Student: The target is salivary lipocalin from Triatominae: MKTIIAVFFFGVVTYAYTPKPPHVVSKCEEKTPKAGFQSSQFFTGTWFVTQAVYVTTSVCHKFDAKMTGSTISVTADGYYEIGNKRDFYNVPCTGTDVTKNGKFTLTCQPKRKSDTSTKNTINVQVDVTVLETDYNKYALVYRCATSGPRITDNYLVLQRKEDDQISNLDKILKSQGLVPDNMISRKKSKNVCIQMPTA

The starting binder is a nanobody: QLQLVESGGGLVQAGGSMRLSCAASGSISGYWTGWHRQAPGKQRELVAAIKNGFIWYDDSVKGRFTISRDNTKNTVYLQMNSLKVEDTAVYYCARLSGAFPPLDYWGQGTQVTVSS

Computed backbone of the complex, before any changes:
């Protein structure tokens, strides 16, 4: 008995969202960070991903952040799609706030929770530009991840509370050239996140 | 090692049509598979992708391009209609692994040239 496949059924064709692929690019875009950015206010506590342009499971993630001096520590543990499967990963990330201007480079080492081997460590460089934030409720970030020859990017809306309504968010998204109605939403994707297998 | 082979490119006049094919040497089921393009001096951009019953298009090609898949042949197609000069690019087939590469597979590319 080898094949118990958690079959993803689309028996209800009328659903609230359309899954989206990774966005593979040849280089990261240069984005202007928020003027007067305050790193220590941003890199503290928890940020929930509530909207994304690409990759549906992104809206099931959260980031726990801490800053000590110039050292940034972020954890992004959760379920990720790797290949054709979805598995739980521990994702520790570290970086240094060198420029102090809202652009950051993190080095992340995702590891599948069930994997006991340390031999095939994946290193992902994650370049983050904080485009807008009020620190207390929301942020809009451009994220560009490099692992070997592969570069992917995305735009993420982060919120301190996953169910908050953020006034003016649609205007902020539009100011960055984004179309709010085309974004993946955590609210519309709740059933996907609830149905994730436990580790 | 999964192999992806594109075919069907060439020269076409604006307003014309062209169909690209991407034959995979193994299964593409369960993976985002589709097409990126790169024009001279431009960044590679995702054009269209398919995964199981889900399809995604870039806004610049919606209504003009149609992606489809033949599971019996492990082949993905891109039907390109109402072609414009700005559609001129090398088109690459890719099967993407998801969040944490390096298990992406890429074809060699096929040139599409749209003349006015």
């Amino acid at each position: 008995m080898k094949t118990i496949i958690a079959v993803f059924f689309f028996g209800v064709v009328t659903y609230a969202y359309t899954p989206k692929p990774p966005h593979v690019v040849s280089k990261c875009e240069e984005k202007t960070p928020k003027a007067g950015f305050q790193s220590s206010q941003f890199f503290t506590g928890t940020w929930f991903v509530t909207q994304a342009v690409y990759v549906t499971t992104s809206v099931c993630h959260k980031f726990d952040a801490k800053m000590t001096g110039s050292t940034i520590s972020v954890t992004a543990d959760g379920y990720y799609e790797i290949g054709n499967k979805r598995d739980f990963y521990n994702v520790p990330c570290t970086g240094t706030d060198v420029t102090k201007n809202g652009k950051f480079t993190l080095t992340c080492q995702p590891k599948r929770k069930s994997d006991t081997s340390t031999k095939n460590t994946i290193n992902v460089q994650v370049d983050v530009t904080v485009l807008e934030t009020d620190y207390n409720k929301y942020a809009l970030v451009y994220r560009c991840a490099t692992s070997g020859p592969r570069i992917t990017d995305n735009y993420l809306v982060l919120q301190r509370k996953e169910d908050d309504q953020i006034s003016n968010l649609d205007k902020i998204l539009k100011s960055q050239g984004l179309v709010p109605d085309n974004m993946i939403s955590r609210k519309k994707s709740k059933n996907v996140c609830i149905q994730m297998p436990t580790a | 090692q999964l192999q992806l082979v594109e075919s069907g490119g060439g020269l076409v006049q604006a307003g014309g049509s062209m169909r690209l094919s991407c034959a995979a040497s193994g299964s593409i089921s369960g993976y985002w598979t589709g097409w990126h393009r790169q024009a001279p001096g431009k960044q590679r951009e995702l054009v269209a992708a398919i995964k199981n019953g889900f399809i995604w298009y870039d806004d610049s090609v919606k209504g003009r391009f149609t992606i489809s898949r033949d599971n019996t042949k492990n082949t993905v197609y891109l039907q390109m209609n109402s072609l414009k000069v700005e559609d001129t690019a090398v088109y690459y087939c890719a099967r993407l692994s998801g969040a944490f590469p390096p298990l992406d597979y890429w074809g060699q590319g096929t040139q599409v040239t749209v003349s006015s």

How does it sit?

Tutor: All structures and outcomes here are computed from models of the interface, not measured. The binder's CDR3 sets F100 against target Y80, I82, Y89 and P110. Its W32, F54 and W56 gather around the target's proline-rich stretch from P19 to P22, and framework residues extend the contact to target K27.

Student: Binder K51, in CDR2, forms a salt bridge with target E81. How would you characterise the impact of K51Q on the bound state?

Tutor: It is predicted to be destabilised, and no reliable pose emerges. Neutral glutamine cannot keep the charge pairing, which probably helps hold the starting arrangement.

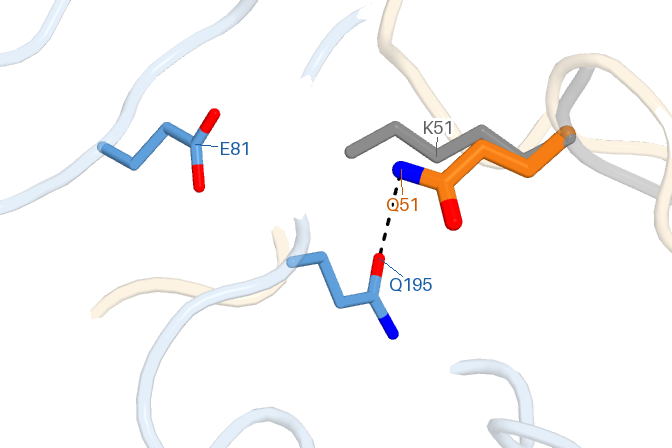
K51Q near target E81 and Q195, with the old side chain gray, the new one orange and target residues blue. Only one of the repeated predictions is pictured each time, with dashes for its possible hydrogen bonds; a bond that most other predictions lack is treated as absent in the text.

Student: Binder I55, in CDR2, has no stable contact, while L96, in CDR3, rests on target P22 and V24. What's the binding outcome of I55K+L96F?

Tutor: No meaningful shift is predicted, so neither is kept. K55 also lacks a stable partner, F96 meets target P21 and P22, and binder A99 leaves target Y80. The ring may simply trade one nonpolar contact for another.

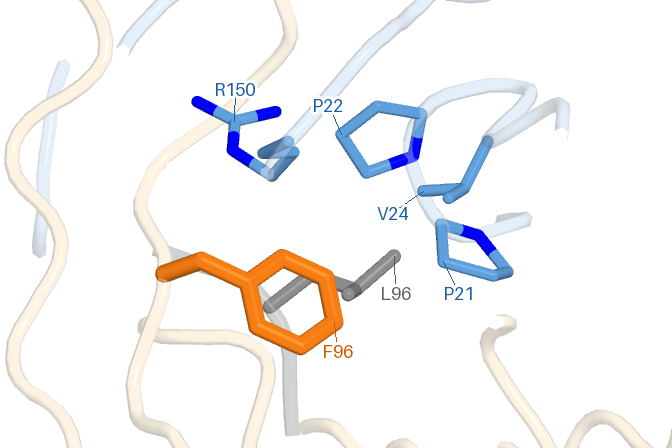
L96F beside target P21, P22 and V24.

Student: Binder F100 nestles among target Y80, I82, Y89 and P110. Is binding enhanced by F100G?

Tutor: No, predicted binding is diminished, and the pose is uncertain. Glycine has no side chain, so it presumably leaves that hydrophobic patch uncovered.

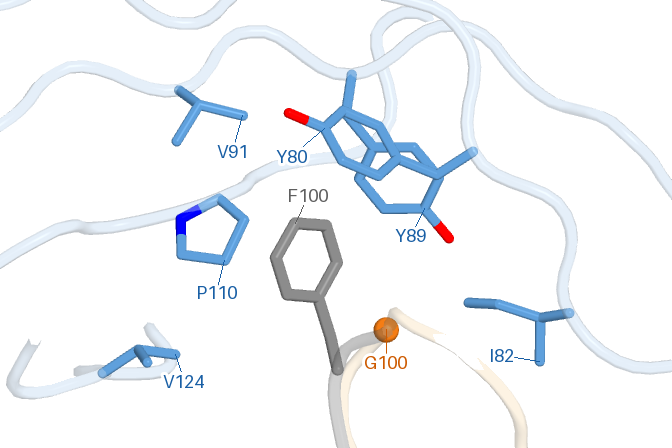
F100G among target Y80, I82, Y89 and P110.

Student: Binder Y31, in CDR1, lies against target G83. Is Y31N an improvement or a regression?

Tutor: A predicted regression, without a dependable pose. A flat ring can lie along the exposed backbone of a glycine, and small, polar asparagine probably covers it less well.

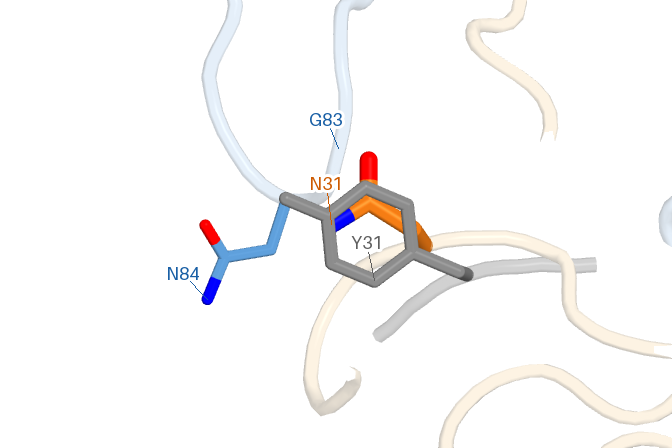
Y31N near target G83 and N84.

Student: Characterise the effect of Y31D+L96Y, which changes the residues touching target G83, P22 and V24.

Tutor: Very unfavourable: modelled binding suffers greatly, and the binder cannot be placed with confidence. Burying a charge or a hydroxyl could be costly, but the two effects cannot be separated.

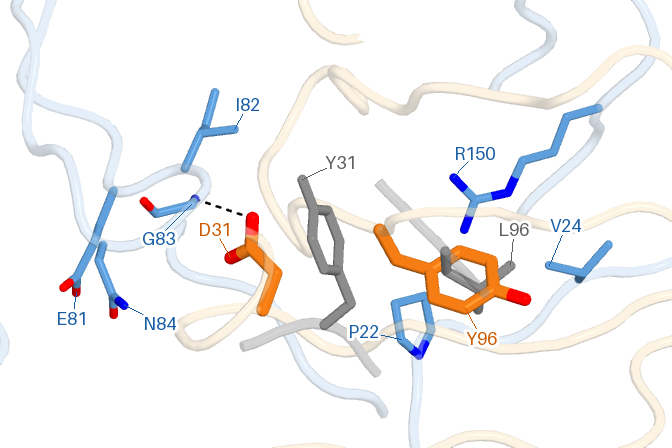
Y31D+L96Y with target P22, V24, G83 and N84.

Student: How does Y31T, again replacing the ring on target G83, affect the bound state?

Tutor: It is strongly destabilised in the prediction, with no trustworthy pose. Threonine keeps a hydroxyl, but like asparagine and aspartate it lacks tyrosine's reach and broad face, which seem to matter here.

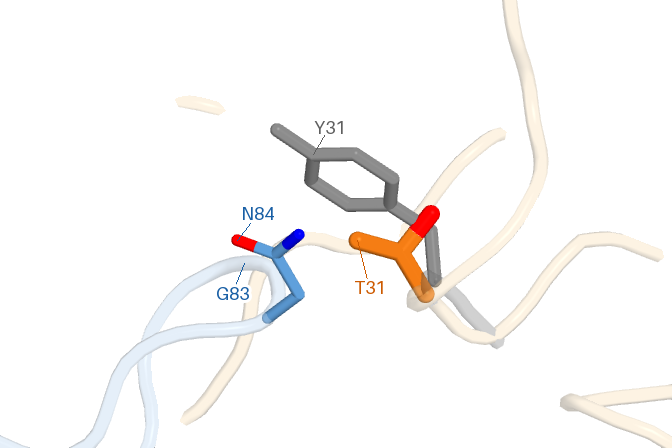
Y31T near target G83 and N84.

Student: In CDR3, A99 touches target Y80 and shares a backbone hydrogen bond with target E81, while P102 has no lasting contact. What's the outcome of A99I+P102F?

Tutor: A predicted improvement, and this becomes the working design. The pose shifts: I99 meets target Y80 and I82 without that backbone bond, and F102 reaches target P110, I122 and V124. Binder S29 gains a hydrogen bond to target N84, while binder W32 exchanges target K20 for V55. Fuller coverage of the hydrophobic patch is the likely reason, though neither substitution can be credited alone.

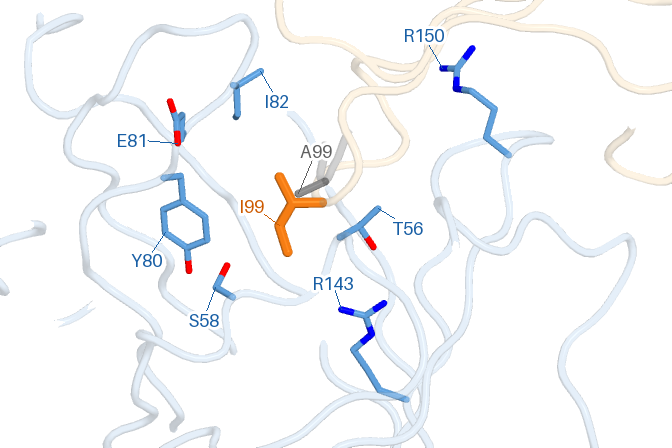
A99I beside target Y80, E81 and I82.

Student: Binder W56, in CDR2, rests on target P21, and L96 on target P22 and V24. Does W56I+L96Y enhance binding?

Tutor: No, predicted binding is greatly diminished, and the pose is unresolved. Aromatic rings stack well on proline, so losing tryptophan may hurt. However, both variants containing L96Y fare badly, so it may share the blame.

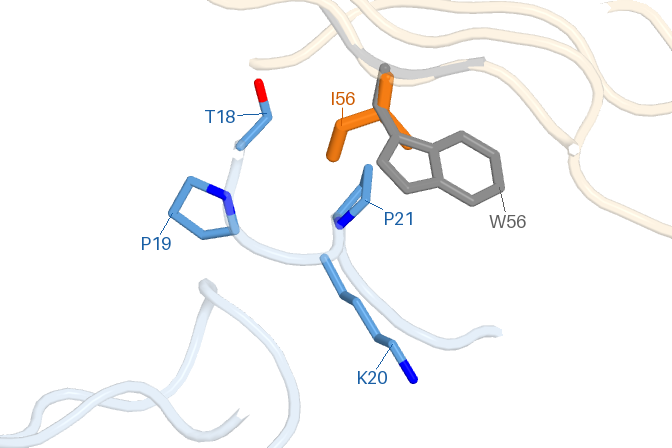
W56I near target P19, K20 and P21, with the variant laid onto the earlier design's pose.

Student: Binder G30, in CDR1, shares a backbone hydrogen bond with target G83. Is G30I an improvement or a regression over the working design?

Tutor: A large predicted regression. I30 leans on target N84, the bond to target G83 goes, and the pose shifts. Binder K51 regains its salt bridge, but S29 loses target N84 and I99 loses target I82. The added bulk probably displaces the loop.

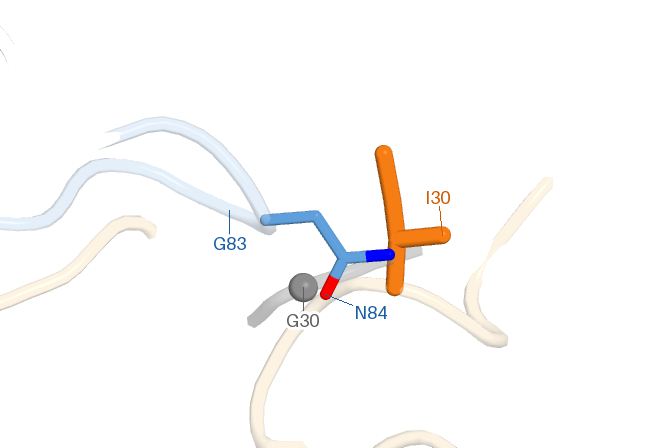
G30I beside target G83 and N84.

Student: Binder N52, in CDR2, hydrogen-bonds to target N84. Characterise the effect of N52T.

Tutor: Favourable: predicted binding improves, and N52T joins the working design. T52 makes no consistent target contact, while binder P101 gains one with target T152. The contacts do not clearly explain the gain, but that hydrogen bond appears dispensable.

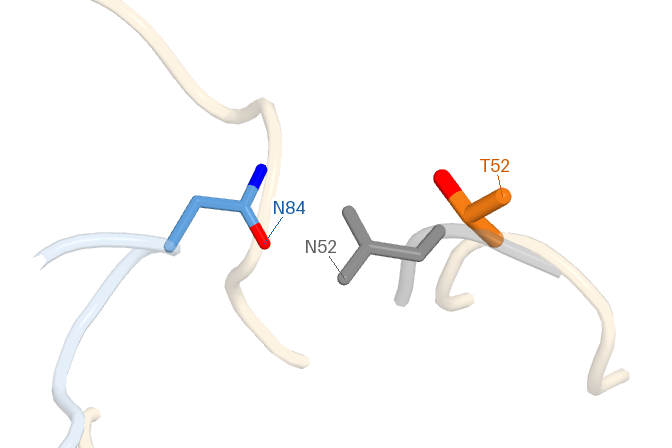
N52T near target N84.

Student: Binder F100 still touches target Y80, I82, Y89 and P110. What is the impact of F100I on the bound state?

Tutor: It is predicted to be heavily destabilised. In a shifted pose, I100 keeps only target Y80 from that group and adds a backbone hydrogen bond to target R150. Together with F100G, this suggests the site needs the ring's size and shape as well as hydrophobicity.

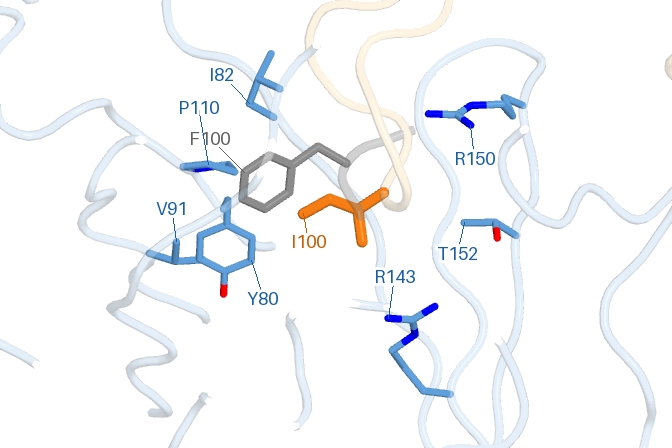
F100I among target Y80, I82, P110 and R150.

Student: Binder G30 now just grazes target G83 and N84, and F102 covers target P110, I122 and V124. What's the binding outcome of G30D+F102I?

Tutor: A large predicted reduction. The pose moves, D30 hydrogen-bonds to target N84, and I102 touches target I82 and I122. Binder W32 loses target P22, and G98 loses its bond to target T56. The new hydrogen bonds apparently cannot offset the disturbed packing, though either substitution could be responsible.

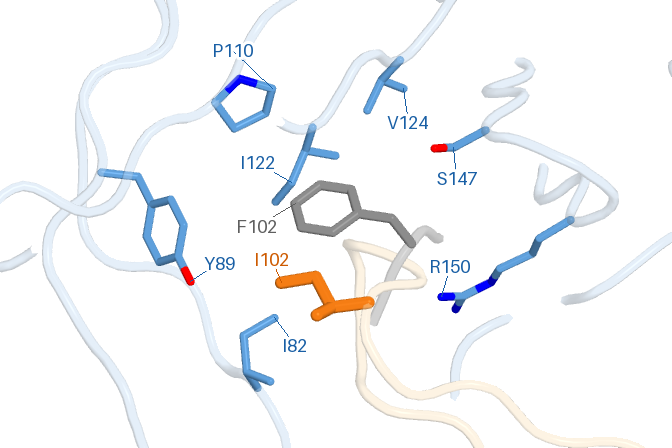
F102I among target I82, P110, I122 and V124.

Student: In CDR3, S97 brushes target I82 and L103 sits against it. Is binding enhanced by S97R+L103Y?

Tutor: No, it is expected to be much diminished, and no convincing pose appears. The larger side chains may crowd the loop around target I82, but there are no reliable contacts to confirm that.

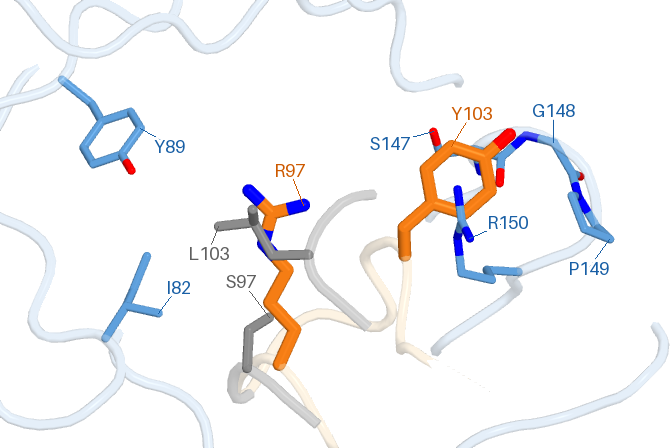
S97R+L103Y near target I82, Y89 and R150, overlaid on the earlier design's pose.

Student: The backbone of binder G98, in CDR3, hydrogen-bonds to target T56. Is G98N an improvement or a regression?

Tutor: A steep regression in predicted binding. N98 touches target V55, but the hydrogen bond disappears, and binder P101 loses target T146. Glycine's small size and flexibility probably let the backbone approach closely.

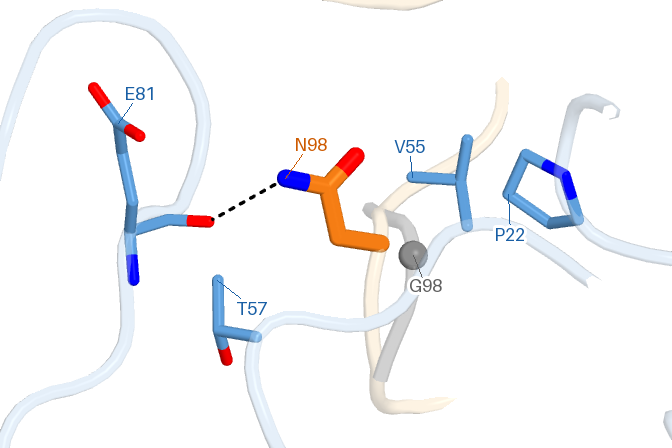
G98N near target P22, V55, T57 and E81.

Student: Binder I99 presses against target Y80 and I82. Characterise the effect of I99N.

Tutor: Highly unfavourable: computed binding suffers badly. N99 contacts target V55 instead, the pose shifts, and binder F100 loses target I82. Asparagine is close in size but polar, so this position likely needs a nonpolar side chain.

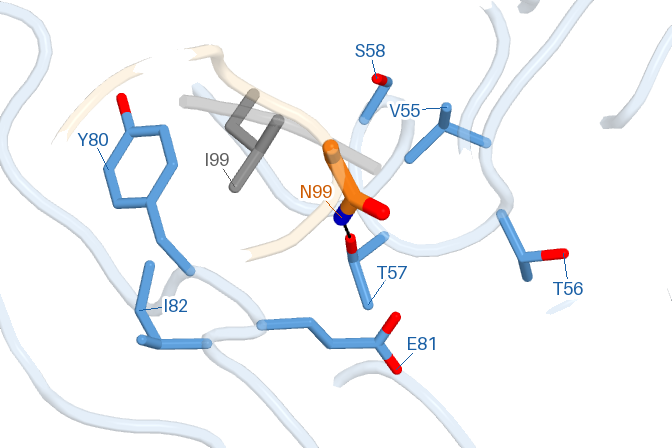
I99N among target V55, Y80 and I82.

Student: With G98 bonded to target T56, and F100 on the patch around target Y80, how does G98F+F100W affect the bound state?

Tutor: It is severely destabilised in the model, with no credible pose. Both substitutions add bulk to a closely fitted loop, so crowding is plausible. Since G98N alone does badly, this says little about tryptophan at position 100 by itself.

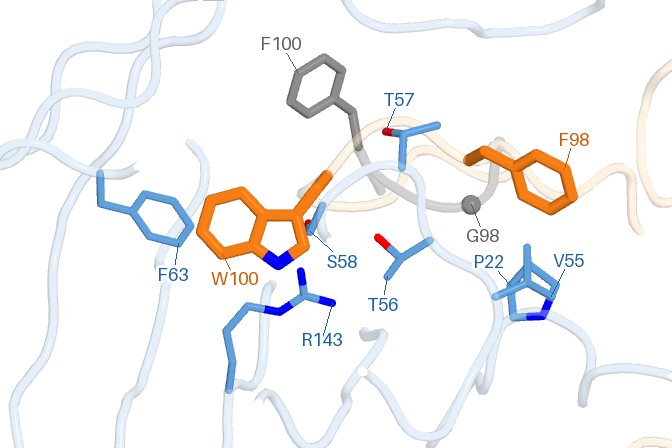
G98F+F100W near target V55, T56, F63 and R143, superimposed on the earlier design's pose.

Student: Binder I99 contacts target Y80 and I82, and F102 contacts target P110, I122 and V124. What's the outcome of I99S+F102P?

Tutor: A sharp reduction in predicted binding. The pose shifts and starting features return: S99 touches target Y80 and bonds to target E81 through the backbone, P102 has no firm contact, and K51 recovers its salt bridge. These polar links seem a poor exchange for the lost hydrophobic coverage.

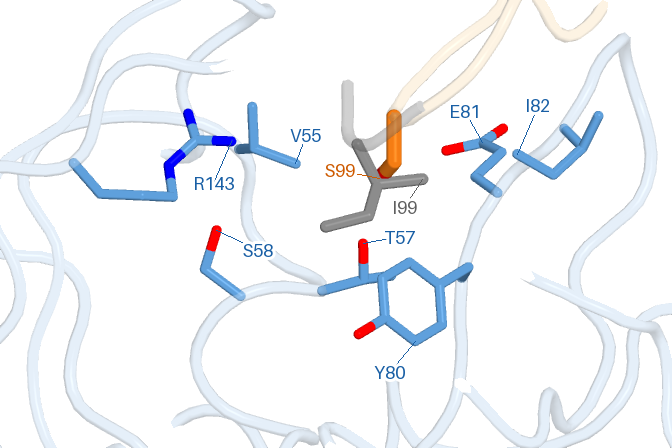
I99S beside target Y80, E81 and I82.

Student: Which design comes out best overall?

Tutor: The one carrying N52T+A99I+P102F. It is predicted to bind far better than the start, and its interface is modelled with confidence.

Its sequence is: QLQLVESGGGLVQAGGSMRLSCAASGSISGYWTGWHRQAPGKQRELVAAIKTGFIWYDDSVKGRFTISRDNTKNTVYLQMNSLKVEDTAVYYCARLSGIFPFLDYWGQGTQVTVSS

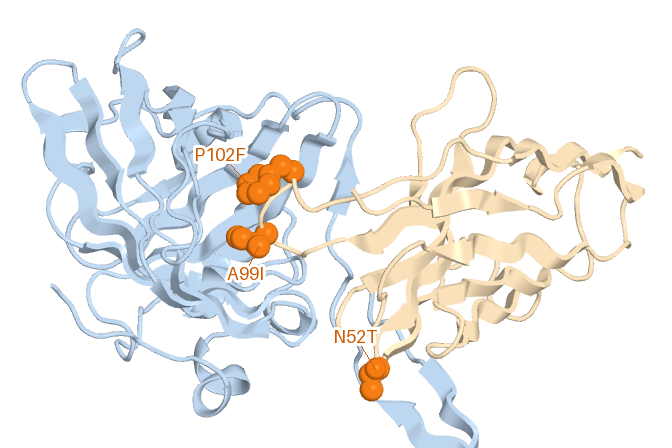
The final complex, with the target pale blue, the binder pale orange and the side chains changed by N52T+A99I+P102F as orange spheres.

Student: So what does this target want from a binder?

Tutor: The predictions favour a hydrophobic CDR3 spread across target Y80, I82, Y89, P110, I122 and V124. That means a branched nonpolar side chain at binder position 99 and phenylalanine at 100 and 102, although 102 never changes alone. Binder P101 lies along the target's strands around A145 to T152, and L103 adds contact with target I82.

They also favour keeping aromatic residues elsewhere: binder Y31 over target I82 and G83, and W32, F54 and W56 around target P19, P21 and P22. Binder L96 and W106 cover target V24. The case for W32, F54 and W106 rests on contacts only.

Glycine is preferred at binder positions 30 and 98, and threonine over asparagine at 52. The predictions argue against small polar residues at 31 or 99, removing the ring at 100, and adding bulk where the loops run close to the target. They also discourage trading hydrophobic coverage for a hydrogen bond or salt bridge, since several variants gain such links and still have much weaker predicted binding.